Interviewer: What surface does this minibinder cover on its target, an HTH LytTR-type domain-containing protein?

Designer: Mostly beta strands and their neighbouring loops, with a mix of nonpolar and polar side chains. Every structure and outcome here is a computed prediction about that interface, not a measurement.

Interviewer: The target sequence is: MKFKLLINPKKDEFVQAQVHQENNFTQELKNFVLTNGNSNQLLVYDDKDAITLSLDEIALITIIDDKTYAICNDQKQYRIKKRIYQLAEELPKHFWRINKSSIVNRYQISRFEETQTAGVNIIMKNGLTDYVSRRCFAKIRKELS

The 86-residue binder starts as: QQKAILLLYLMKRAIQNAPNPEIFQQAMRVYRELKAQNRALAERILRRFRRELQKSLKPRPGETEEQYRRRVRFVRQYLREAGAAL

Computed backbone of the complex, before any changes:
């Protein structure tokens, strides 16, 4: 397969693949482009100001006082005007649902920690913690294997 | 206010993970920082937190008697510490 990179700062960016048929390579390429291309951004709000946030900056997404927030690696928070279930469907595969209220960026996880009574906690690289439901943890273990 | 949102997040986690003292301690550190910036807001949020802690003294589904008594003991200690911080 040949690779060609064209740099044109004045035109819209896109990725095009010419292949004989769909296969695992084309699916992985599609997922990578959708995860890391122009779709690697999320519309969020700092008070009234609309901001395009890079998904790489997000540690977790959670409900705080009945509103959805992105909490970033620097612990800054931005309002997201979408429901958790919509985000779970739209975000790349490396964003994991960990309970009914929260989604985490797997690349920002520091570790999992067993609790004596509540199952599993997740510790983020930015120092924040959340709990992982048993159902969600079973799915996450499959992704890690 | 960024610290206010973070405090609300940590307070919810402290209640959910009782008797985990680490999360409660994180919440109280953020409370003290917010109080230095905006005393009225910080105290309003902490009073709300104390009310939520009081409500959490009810038994939870699937909780054994021993688990319940241990959690209540720590929640009552959290209530005393939050009250002293006001």
């Amino acid at each position: 397969m040949k690779f060609k990179l064209l740099i044109n700062p004045k035109k819209d960016e896109f990725v095009q693949a010419q292949v004989h048929q769909e296969n695992n390579f084309t699916q992985e390429l599609k997922n990578f482009v959708l995860t890391n291309g122009n779709s690697n951004q999320l519309l969020v709000y700092d008070d009234k100001d609309a901001i395009t946030l890079s998904l790489d900056e997000i540690a977790l997404i959670t409900i705080i006082d009945d509103k959805t927030y992105a909490i970033c690696n620097d612990q800054k928070q931005y309002r997201i005007k979408k429901r958790i279930y919509q985000l779970a469907e739209e975000l790349p595969k490396h964003f994991w649902r960990i309970n009914k209220s929260s989604i985490v960026n797997r690349y920002q996880i520091s570790r999992f920690e067993e609790t004596q009574t509540a199952g599993v906690n997740i510790i983020m690289k930015n120092g924040l913690t959340d709990y992982v439901s048993r159902r969600c943890f079973a799915k996450i273990r499959k992704e890690l294997s | 206010q960024q610290k206010a949102i973070l405090l609300l997040y940590l307070m919810k986690r402290a209640i959910q993970n009782a008797p985990n003292p680490e999360i409660f301690q994180q919440a109280m550190r953020v409370y003290r920082e917010l109080k230095a910036q905006n005393r009225a807001l910080a105290e309003r949020i902490l009073r709300r937190f104390r009310r939520e802690l009081q409500k959490s003294l009810k038994p939870r589904p699937g909780e054994t008697e021993e688990q319940y008594r241990r959690r209540v003991r720590f929640v009552r200690q959290y209530l005393r510490e939050a009250g002293a911080a006001l």

How do they meet?

Designer: The binder's first helix lies across the strands, by target Leu60, Thr62, Ile64, Ile71 and Leu128. Each mutant is compared with the baseline, the best design up to that point.

Interviewer: What does L6A do in that helix?

Designer: It is predicted to be tolerated, and the baseline stays. Binder Leu6 rests against target Leu128, whereas alanine only grazes target Gln77. Binder Lys12 gains hydrogen bonds to target Thr62 and the Ile63 backbone, which may offset the lost packing.

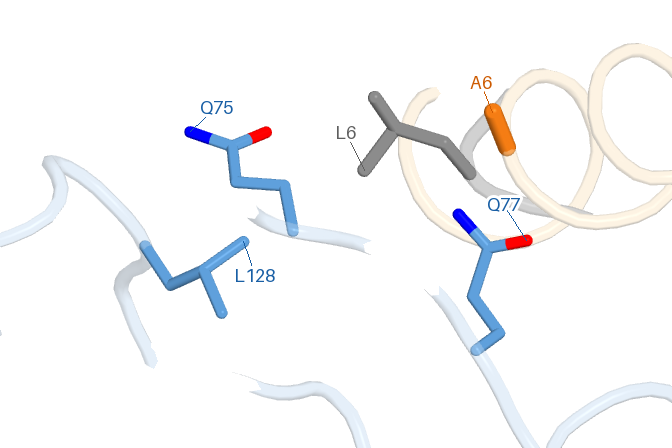
L6A near target Gln75, Gln77 and Leu128, with the old side chain gray, the new one orange and target residues blue. Here and below, any dashes link polar atoms that lie close in one sampled model; the text goes by what most predictions agree on, which may be fewer bonds.

Interviewer: And Q2N, in the opening loop?

Designer: The modelled interaction gets stronger, so this becomes the baseline. Binder Gln2 lies against target Lys76 and Gln77, hydrogen bonding to the latter's backbone. The shorter Asn2 gives up that packing and bonds to target Gln77 through its own backbone. Binder Gln1 now engages target Asp46 and Gln77, so the gain may come from a better-seated chain end.

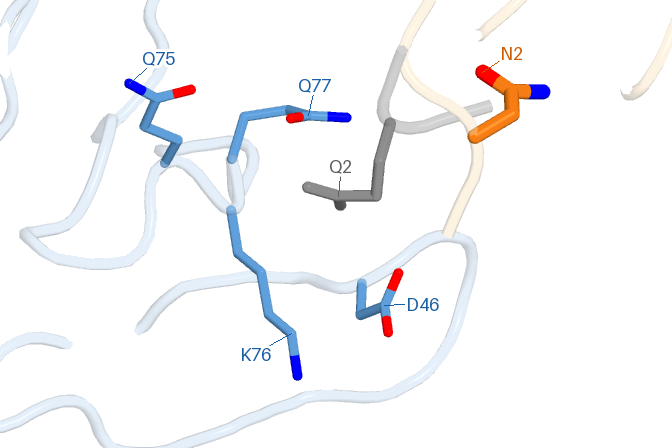
Q2N beside target Asp46, Lys76 and Gln77.

Interviewer: What about N17D, just past the first helix?

Designer: Predicted affinity rises sharply, and the substitution is carried forward. Binder Asn17 only brushes target Asn121 and Tyr131, while Asp17 hydrogen bonds to Asn121. Aspartate is similar in size but a stronger acceptor, which plausibly suits that amide.

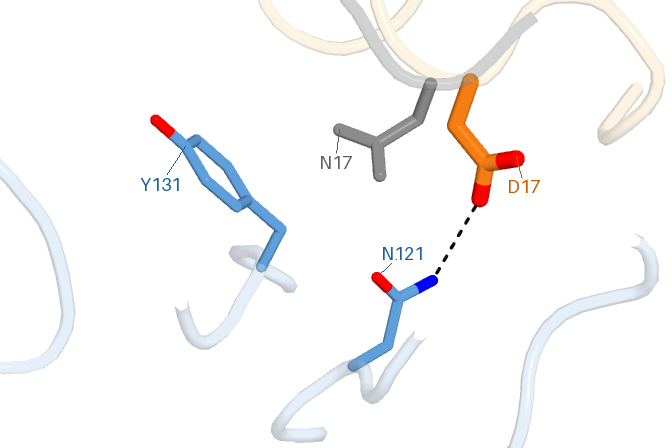
N17D with target Asn121 and Tyr131.

Interviewer: How does R13M fare, in the first helix?

Designer: It is predicted to bind far more weakly. In this baseline, binder Arg13 hydrogen bonds to the side chain and backbone of target Thr129 and lies against Asp130. Methionine still touches Asp130 but cannot donate those bonds. The link from binder Asp17 to target Asn121 also disappears.

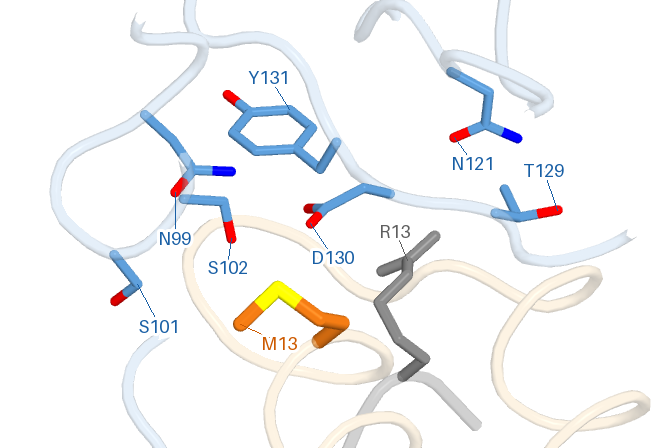
R13M among target Asn121, Thr129 and Asp130.

Interviewer: And I5V, near the start of that helix?

Designer: Predicted affinity is about level, so the baseline holds. Both side chains meet target Tyr69 and Gln77, suggesting that the smaller branched residue is enough there.

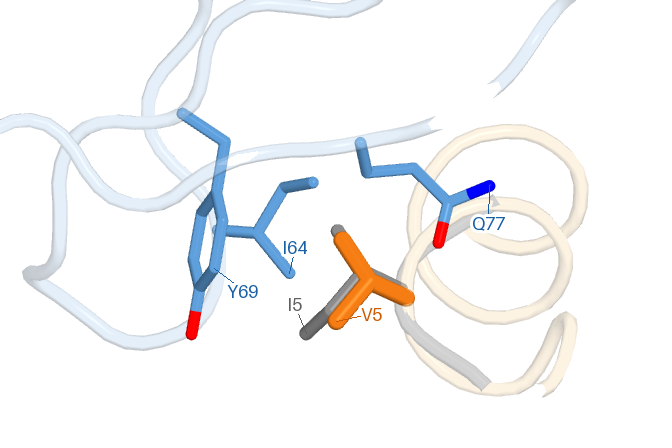
I5V beside target Ile64, Tyr69 and Gln77.

Interviewer: What happens with Q77F, in the binder's fourth helix?

Designer: The calculation is indifferent, and the substitution is not kept. Neither the binder's own Gln77 nor phenylalanine makes lasting contact with the target, so the ring apparently has nothing to bury against.

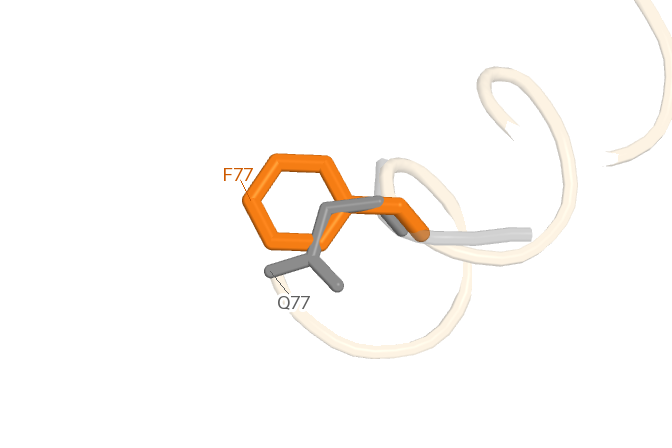
Binder substitution Q77F, with no target residue close enough to draw.

Interviewer: Back in the first helix, what does L10N do?

Designer: It is predicted to be tolerated, without displacing the baseline. Leucine and asparagine both just skim target Leu128, and such a marginal contact may leave room for a polar group.

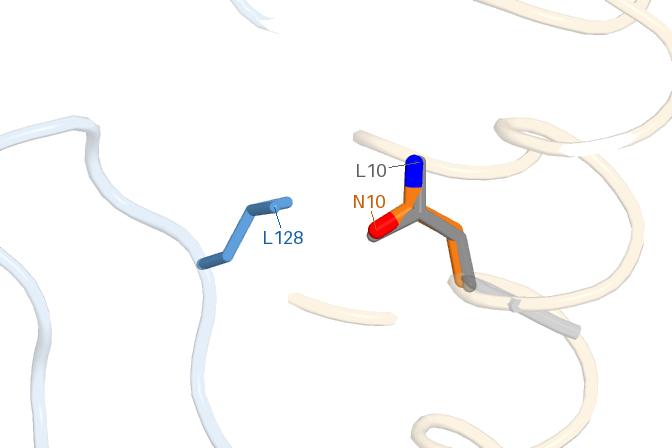
L10N near target Leu128.

Interviewer: How about L6V?

Designer: The modelled interaction is essentially unchanged, so leucine stays. Binder Leu6 sits against target Gln75 and Leu128 here. Valine instead meets target Ile71, and its backbone hydrogen bonds to target Gln77. One nonpolar contact seems to stand in for another.

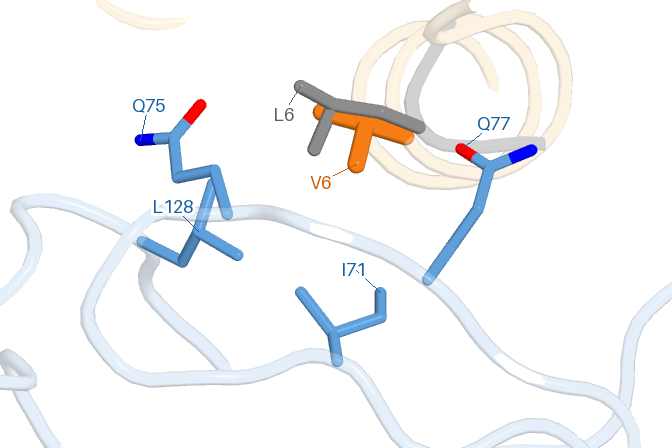
L6V among target Ile71, Gln75, Gln77 and Leu128.

Interviewer: And L6N?

Designer: That is strongly disfavored by the calculation. Asparagine loses the packing with target Gln75 and Leu128 and hardly reaches Gln77. Binder Gln1 also lets go of target Gln77, and binder Tyr9 loses its hydrogen bond to target Asp130. Since alanine is tolerated, polarity is a likelier cause than lost bulk.

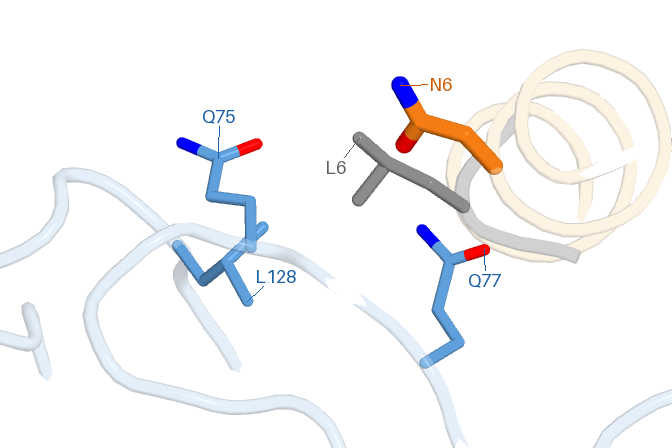
L6N with target Gln75, Gln77 and Leu128.

Interviewer: What does Y9W do, midway along the first helix?

Designer: Predicted affinity falls steeply. Binder Tyr9 nestles among target Leu60, Thr62, Ile71 and Leu128, and hydrogen bonds to Asp130 and the Thr129 backbone. Tryptophan keeps some packing and bonds to target Thr62, but loses Ile71, Leu128 and the original hydrogen bonds. The binder shifts position, suggesting that the larger ring does not fit the same way.

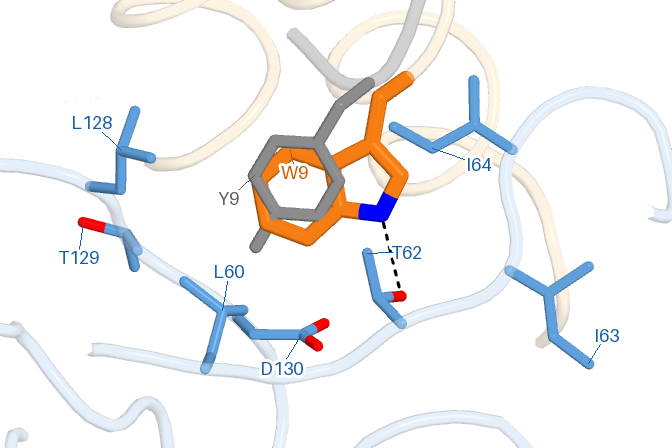
Y9W among target Leu60, Thr62, Ile64, Leu128, Thr129 and Asp130.

Interviewer: And Y9E?

Designer: It is predicted to be severely damaging. The mutant has no reliable placement on the target, so I cannot describe new contacts. Presumably a carboxylate is a poor replacement for a ring among nonpolar side chains.

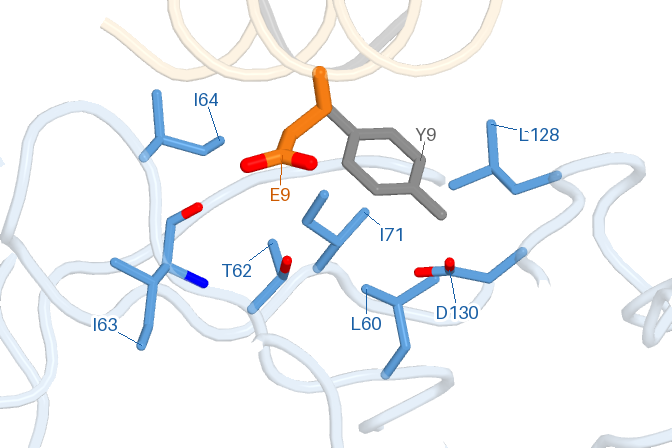
Y9E laid onto the earlier design's pose, near target Leu60, Thr62, Ile71 and Leu128.

Interviewer: What about L6K?

Designer: The modelled interaction gets much weaker. Lysine loses leucine's contact with target Leu128 and only grazes Gln75 and Gln77. Binder Gln1 and Tyr9 suffer the same losses as with L6N, which supports a preference for nonpolar side chains at binder position 6.

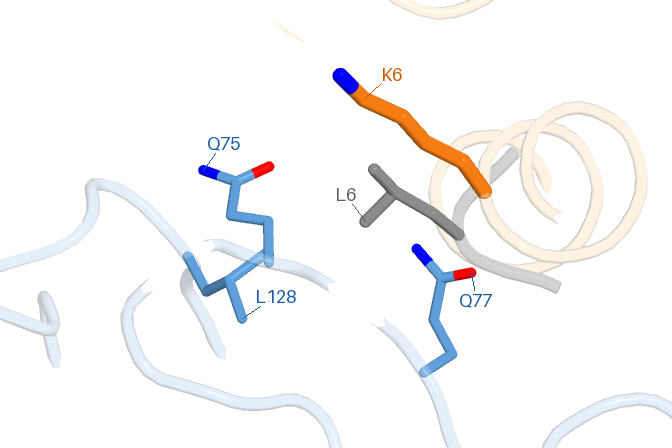
L6K beside target Gln75, Gln77 and Leu128.

Interviewer: How does K3N fare, in the opening loop?

Designer: It is favored by the calculation and joins the baseline. Binder Lys3 scarcely meets target Gln77, whereas Asn3 hydrogen bonds to it. The backbone of binder Leu6 also bonds to that glutamine, and binder Ile5 and Tyr9 reach target Ile64. The short amide may help settle the start of the helix.

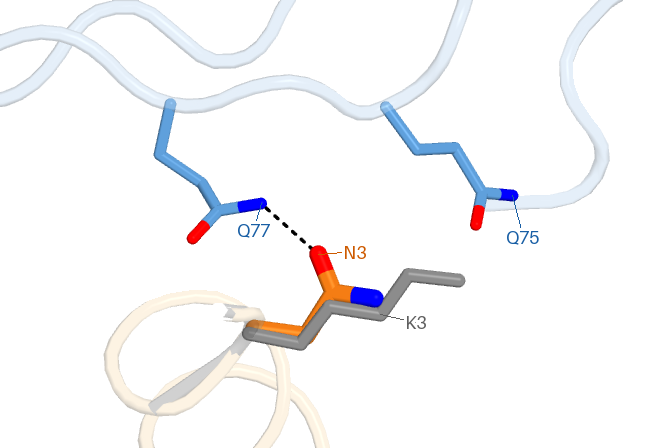
K3N with target Gln75 and Gln77.

Interviewer: And L10A, in the first helix?

Designer: This mutant is predicted to bind more weakly. Binder Leu10 now rests against target Leu128, and alanine loses that contact. Hydrogen bonds from binder Asn3 and Leu6 to target Gln77 go too, as does one from binder Gln26 to target Gly127. Alanine may be too small where asparagine suffices, though those mutants have different baselines.

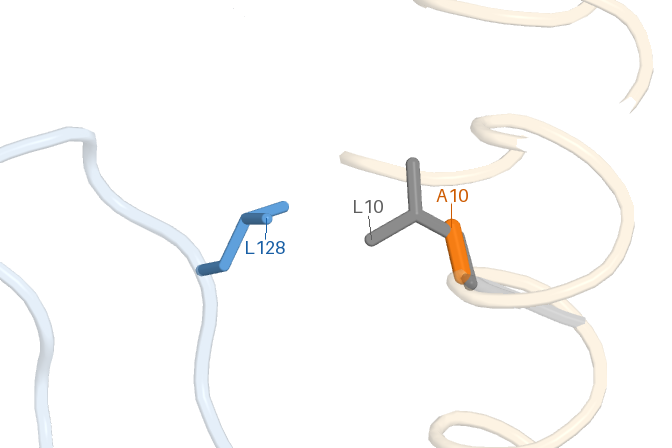
L10A near target Leu128.

Interviewer: What does Y9R do?

Designer: Predicted affinity drops a long way. No trustworthy bound arrangement emerges, so new contacts cannot explain it. A flexible, charged arginine probably cannot reproduce tyrosine's flat packing and precisely placed hydroxyl.

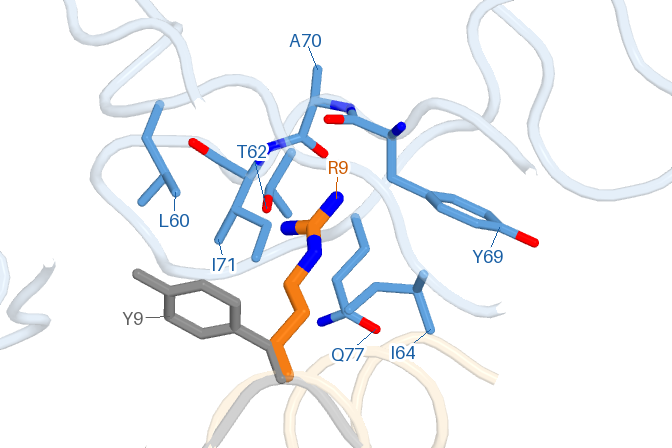
Y9R laid onto the earlier design's pose, near target Leu60, Thr62, Ile64 and Ile71.

Interviewer: And R13L?

Designer: The calculation heavily disfavors it. Like methionine, leucine touches target Asp130 but forfeits arginine's hydrogen bonds to target Thr129, and binder Asp17 again loses its bond to target Asn121. Packing alone appears insufficient here.

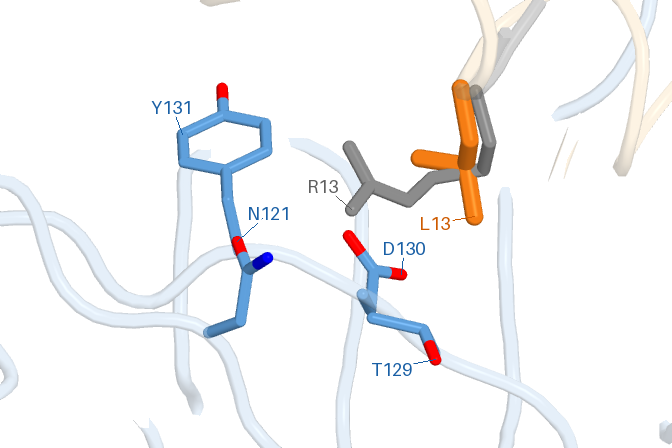
R13L among target Asn121, Thr129, Asp130 and Tyr131.

Interviewer: Which design ranks highest overall?

Designer: The one carrying Q2N, K3N and N17D, which is predicted to bind far more tightly than the start and has a confidently modelled interface. Its sequence is: QNNAILLLYLMKRAIQDAPNPEIFQQAMRVYRELKAQNRALAERILRRFRRELQKSLKPRPGETEEQYRRRVRFVRQYLREAGAAL

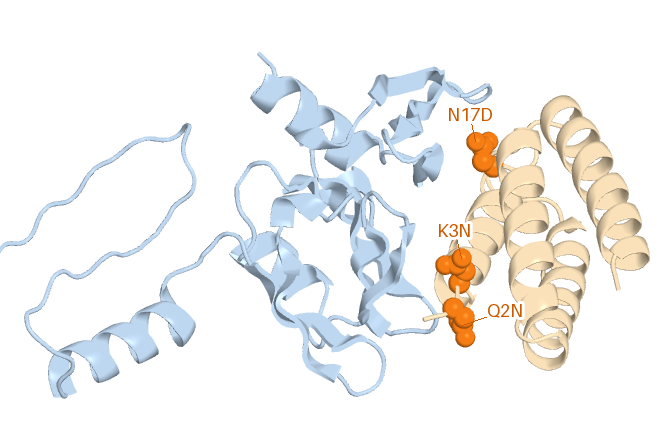
The final complex, with the target pale blue, the binder pale orange and the side chains changed by Q2N, K3N and N17D as orange spheres.

Interviewer: So what does this target want from a binder?

Designer: The predictions favor a helix anchored by Tyr9 and Arg13. The tyrosine covers the target's nonpolar patch around Leu60, Ile71 and Leu128, and both hydrogen bond to target Thr129. Around them, binder position 6 should be nonpolar, position 5 accepts isoleucine or valine, and position 10 does better with leucine than alanine.

In the binder's flanking loops, the predictions favor short polar side chains: asparagines at positions 2 and 3 near target Gln77, and aspartate at 17 facing target Asn121. They argue against a polar or charged residue at binder position 6, a charge or larger ring at 9, and a nonpolar replacement at 13.